User: An arginine on a strand of my target, a bacterial DUF3276 family protein, sits among acidic and aromatic side chains of a minibinder. What holds the two proteins together?

Target: MGEKNNYPNKNEFYTTKLRAGRRIYYFNVKMNKNGDKYLVIKESRKEGEDKIIRTRIMVYEEDIYGFMNKFKDAFEVMTSRDVTKKDRGE

Starting binder: GKVSEPENFVLIKGGETFHAKVYFKDGNLYIIVDFKSKELEKKIIELIAEVAVDEFSDELSEDEYVYIKNIKGDEIKFSAKDIYKLLQ

The two are predicted to dock like this:
């Protein structure tokens, strides 16, 4: 039997959530021991008989700018009335 | 038993995307990865270990282990207290 040492060492800077019907999205900014920041996107969704499917996406600071640029590209296509774009970031 | 519901886990780091299932069993953390090769590459193991420290260390005691496995059953095991040494 191992003894448990329940030390909280979470370095959460920021959290927000979006309720989207049967889904909840959480957006958390955290920092590791070395001071590197990372984004955690969590999705919780109900699937039928009280089963909850959880997905966690982690994006470290070194990749966050590229991630945001691709997200922005998709966002612009999704929200545009002009569905034809000359350049899609290829 | 004492097995948590597996969680889907996606890591985006260094321009790559990794997929895994993550769960706890008897306090130990299991990370099941979909590697391209039949062998666990050292650099991928070290990356996953870093992530385990960053995101899951709150839920691990020093007596507990992290298991990194591929879908073929190859397995690398670390004690929670020794993960930090792997990242040096």

Reply: All structures and binding effects here are computed, with nothing measured. That arginine, target R56, forms salt bridges with binder E7 and E55 and touches binder F9 and F56. The binder's first strand pairs with the backbone of target R54, R56 and M58, while its first helix covers target Y38, M58 and Y60. Each mutant is compared with the working design, the best so far.

User: What does D54E+E55V+F56S do?

Reply: In that helix, D54 hydrogen-bonds to target N32 and Y60, E55 pairs with target K30 and R56, and F56 leans on the same arginine. Predicted binding is about unchanged, so the mutant is not kept. The binder shifts, V55 and S56 contribute little contact, and E54 takes over both salt bridges, which probably compensates.

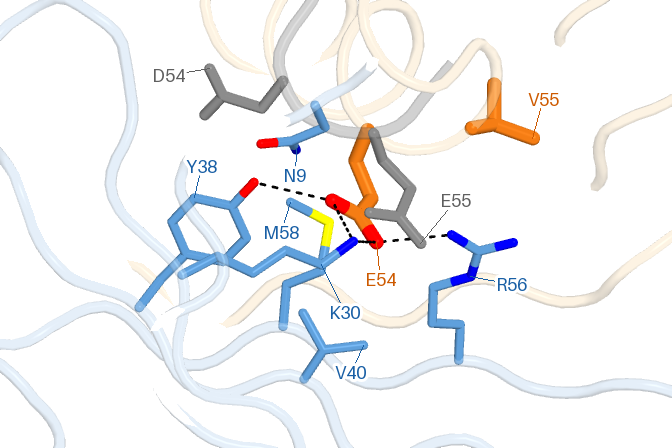
D54E+E55V near target K30, Y38 and R56, with old side chains gray (overlaid on the new pose), new ones orange and target residues blue. Only one of the repeated predictions is pictured each time, with dashes for its possible hydrogen bonds; the text follows the consensus of the predictions, so the two can differ.

User: And L11Y+D63V?

Reply: Binder L11, in the first strand, rests against target Y60, while the binder's loop residue D63 has no lasting contact. The mutant ranks worse and cannot be placed reliably. Tyrosine may crowd target Y60, though the loop mutation could also be responsible.

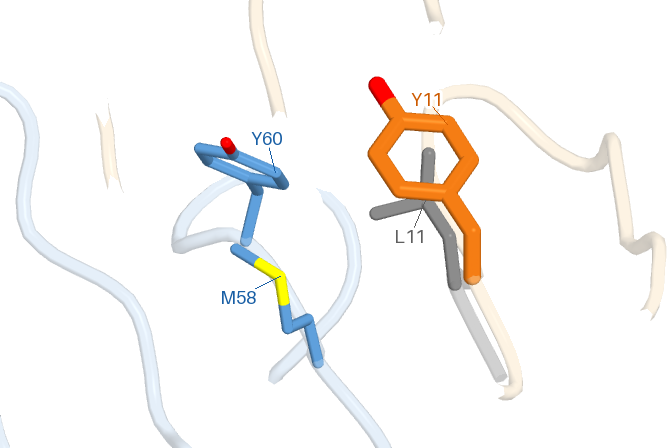
L11Y beside target M58 and Y60.

User: What about N8H+F9E?

Reply: Both lie in the pairing strand, where N8 hydrogen-bonds to target T55 and F9 covers target R56 and M58. The pair is predicted to diminish binding sharply, leaving no dependable pose. Glutamate might seem to suit an arginine, but it probably cannot replace a ring lying over methionine. The histidine's share is unknown.

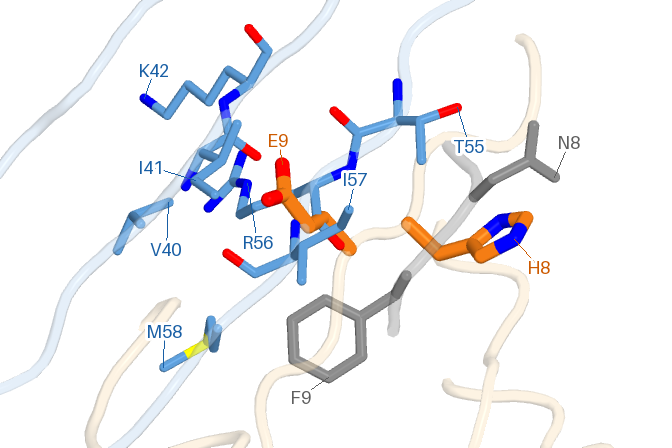
N8H+F9E, overlaid on the earlier pose, near target T55, R56 and M58.

User: How does G15R+E55L fare?

Reply: The loop backbone at G15 hydrogen-bonds to target D63, and E55 engages target K30, Y38 and R56. Predicted binding is far weaker, and the new contacts are uncertain. Leucine removes the charge with no longer neighboring acid to take over, and arginine may strain the glycine loop.

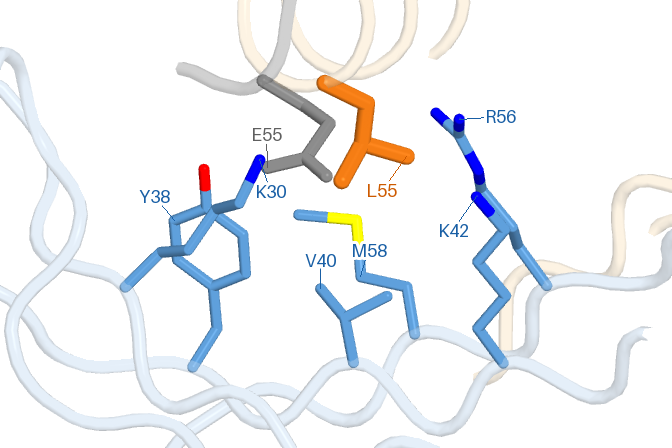
E55L among target K30, Y38 and R56.

User: What happens with N8T+L11V+E55S?

Reply: Binder N8 touches target T55, L11 meets target Y60, and E55 supplies salt bridges to target K30 and R56. The predicted effect is negative. No trustworthy pose emerges, so losing the acid is only a plausible cause, inseparable from the strand mutations.

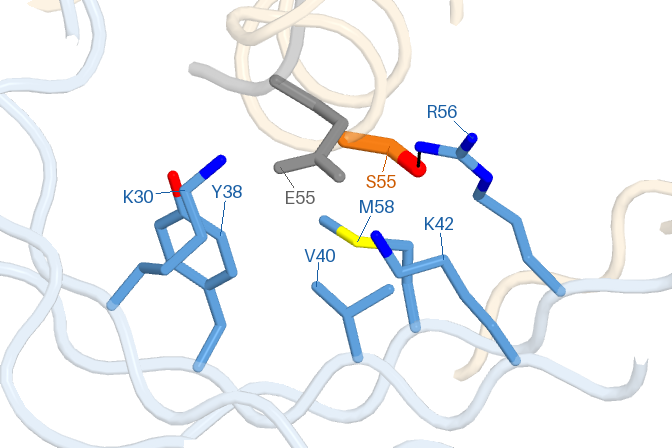
E55S near target K30, Y38 and R56.

User: And V10W+I12W?

Reply: Both pair with the target's backbone, V10 lying against target I57 and I12 against target V59, D63 and F67. The mutations are predicted to destabilize the complex. Its geometry is unclear, but two tryptophans may be too bulky to let the strands meet.

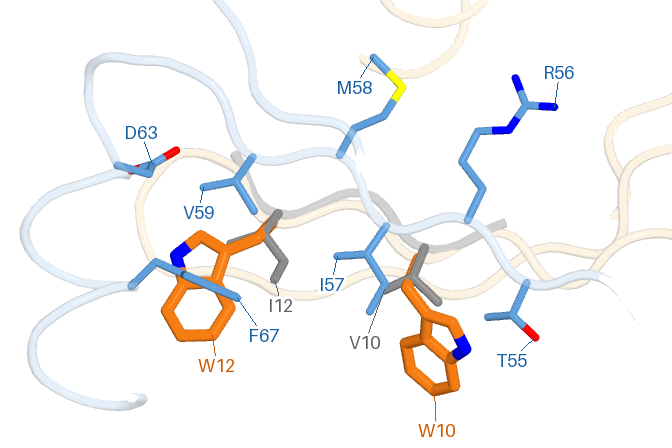
V10W+I12W near target I57, V59 and F67.

User: What of G14N+E50L+F56D?

Reply: The G14 backbone hydrogen-bonds to target E62 and D63, E50 sits near the like-charged target D36, and F56 touches target R56. This mutant ranks worse, with no clear placement. Any relief of repulsion is perhaps outweighed by losing the flexible glycine or the aromatic ring.

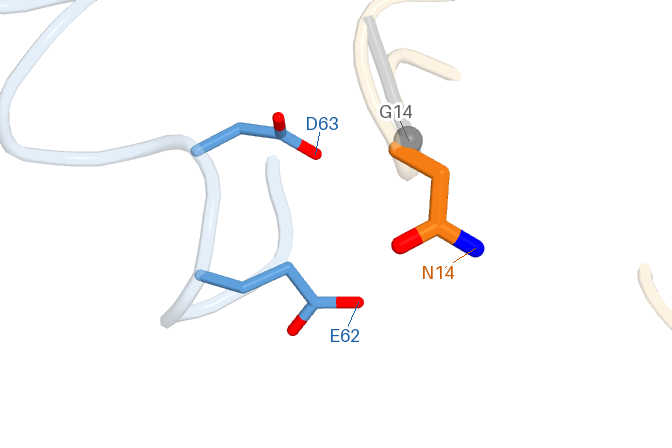
G14N beside target E62 and D63.

User: How about E5R+S57P?

Reply: These loop residues only graze the target, E5 at target K51 and S57 at target N9. Predicted binding is weaker and the pose uncertain. Such faint contacts explain little, although arginine could repel the lysine and proline could distort its loop.

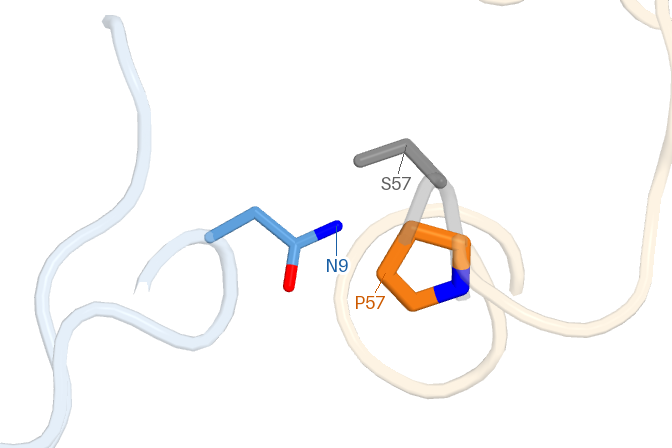
S57P near target N9.

User: What does V10I+V51Y do?

Reply: Strand residue V10 contacts target I57, and helix residue V51 contacts target M58 and Y60. The predicted effect is neutral, so the starting binder remains the working design. Both replacements keep those partners, suggesting room for these larger side chains but little reward.

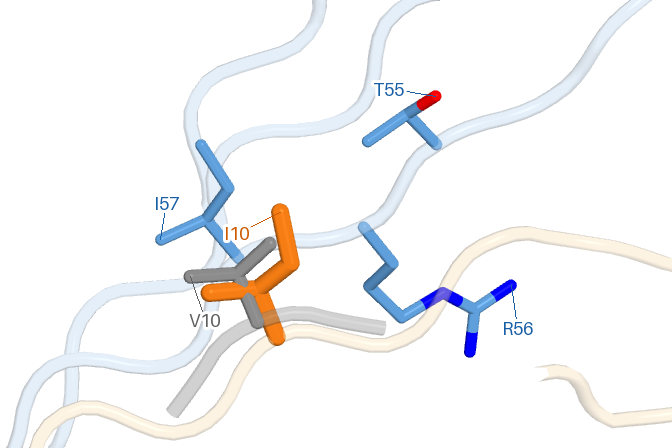
V10I alongside target T55, R56 and I57.

User: And N8P+V51N+D74E?

Reply: Binder N8 hydrogen-bonds to target T55 and the backbone of target R54 and R56. V51 lies over target M58 and Y60, and D74, in the fifth strand, has no stable contact. The combination is predicted to boost binding and becomes the working design. P8 still touches target T55 but keeps only the hydrogen bond to target R56, while N51 adds one to target Y60. That new bond or proline's stiffening of the strand may help, though neither is isolated.

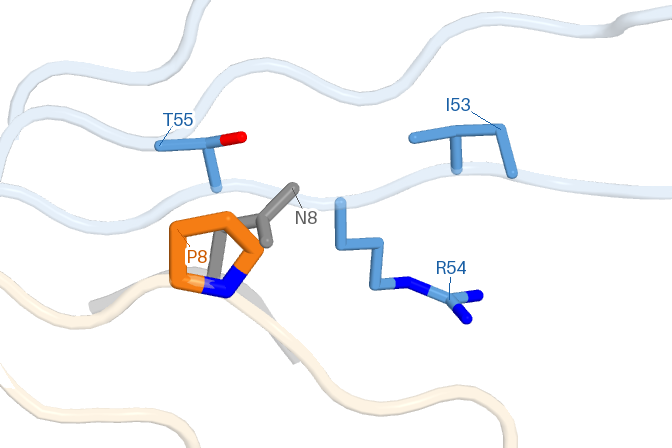
N8P near target I53, R54 and T55.

User: What about K13Q+L60K?

Reply: K13 ends the first strand, lying along target Y60 and forming a salt bridge with target E62. Loop residue L60 has no regular partner on the target. The predicted effect is strongly negative, with no reliable structure. Losing the charge pair is a likely reason, but L60K might also disturb the binder's fold.

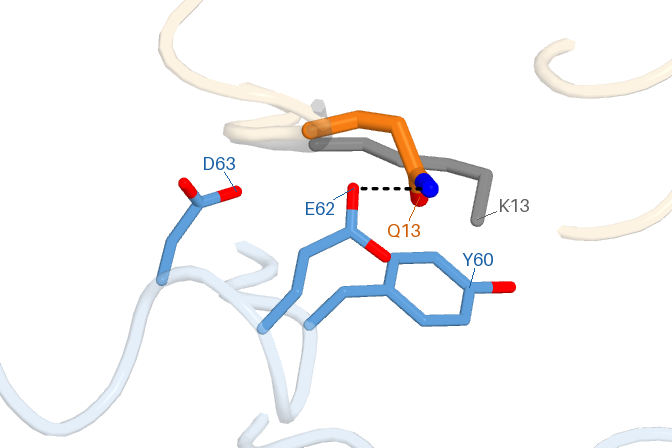
K13Q near target Y60, E62 and D63.

User: How does L11I+F56Y fare?

Reply: Binder L11 touches target M58 and Y60, and F56 touches target R56. The mutant ranks better, and both mutations carry forward. I11 keeps the same partners, while Y56 adds a hydrogen bond to the arginine it rests on. Binder E7 also gains a salt bridge with target R54. Tyrosine plausibly helps by offering both ring and hydroxyl, and beta-branched isoleucine generally suits strands.

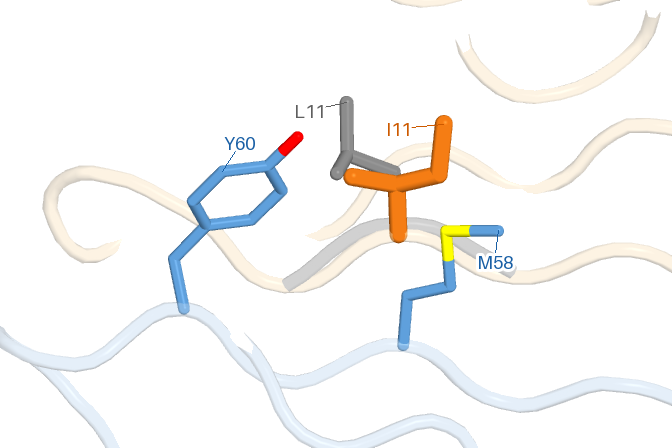
L11I against target M58 and Y60.

User: What happens with E5P+F35D?

Reply: In the working design, E5 touches target I53 and forms a salt bridge with target K51, whereas loop residue F35 makes no persistent contact. The pair is predicted to stabilize the complex and joins the working design. P5 stays against target I53 but loses the salt bridge, so contacts do not explain the gain. Proline may order the loop, or F35D may act through the binder's fold.

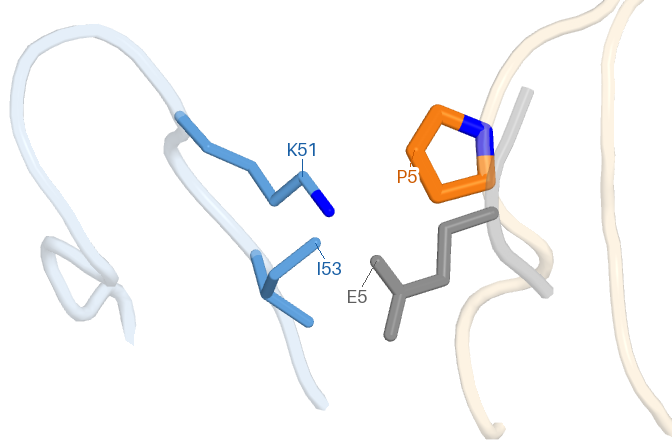
E5P beside target K51 and I53.

User: And K13I+E62K?

Reply: K13 contacts target Y60 and pairs with target E62, while the binder's own E62, in a loop, just brushes target N6. Predicted binding is much weaker, and the arrangement is unresolved. As with K13Q, the lost positive charge is suspect, though again a second mutation clouds the inference.

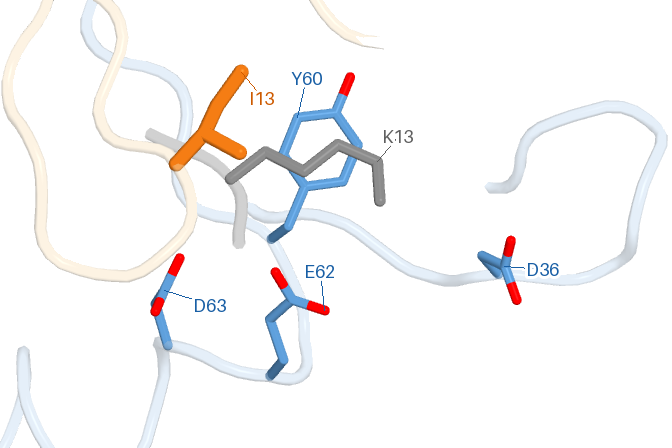
K13I near target Y60, E62 and D63.

User: What of S57A+Y84F?

Reply: Loop residue S57 and Y84, in the second helix, both touch target Y7. The mutant ranks about the same and is set aside. Both replacements retain that contact and reach target N5, suggesting that neither hydroxyl is essential.

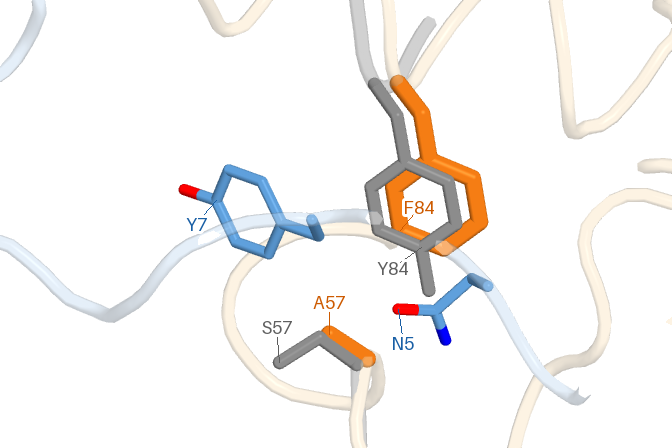
S57A+Y84F near target N5 and Y7.

User: How about E7D+N51D?

Reply: Binder E7 forms salt bridges with target R54 and R56, and N51 touches target M58 and hydrogen-bonds to target Y60. The mutations are predicted to diminish binding greatly. D7 still touches target R54 but loses both salt bridges, probably because aspartate is too short. D51 keeps its hydrogen bond, yet placing a charge against methionine may also be costly.

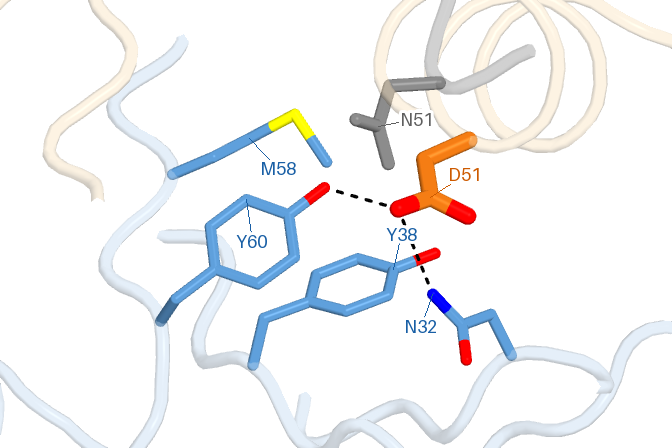
N51D among target Y38, M58 and Y60.

User: Which design comes out best?

Reply: The one carrying E5P+N8P+L11I+F35D+V51N+F56Y+D74E, which ranks far better than the start and has a confidently predicted interface.

Final binder: GKVSPPEPFVIIKGGETFHAKVYFKDGNLYIIVDDKSKELEKKIIELIAENAVDEYSDELSEDEYVYIKNIKGEEIKFSAKDIYKLLQ

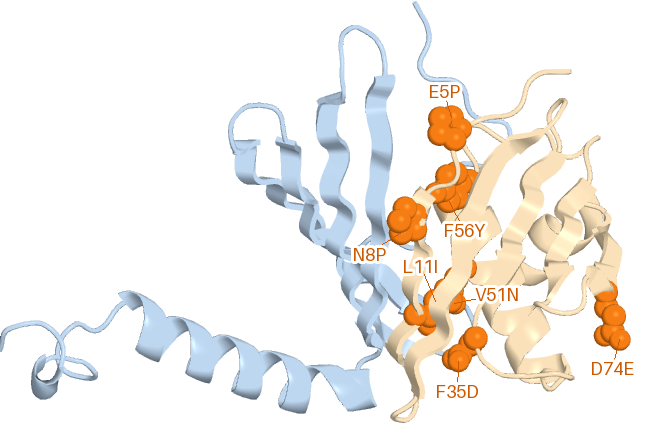
The final complex, with the target pale blue, the binder pale orange and side chains that differ from the start as orange spheres.

User: What does this target want from a binder?

Reply: The predictions favor a strand that pairs with the target's backbone from R56 to Y60, with an aromatic ring at binder position 9 and medium-sized branched hydrophobic residues at 10 to 12. Charges flank it: glutamate at 7 for target R54 and R56, and lysine at 13 for target E62. Prolines fit at 5 and 8, and glycines at 14 and 15 offer their backbone to target E62 and D63.

From the helix, they favor an acid that reaches target K30 and R56, tyrosine at 56 against that arginine, and neutral asparagine at 51 for target Y60.

Because the mutations come in groups, individual warnings are inferences. The predictions argue against shortening binder E7, removing the charge of K13, putting large aromatics at 10 to 12, replacing the loop glycines, placing acids at 9, 51 or 56, and dropping E55 without a neighboring glutamate to take over.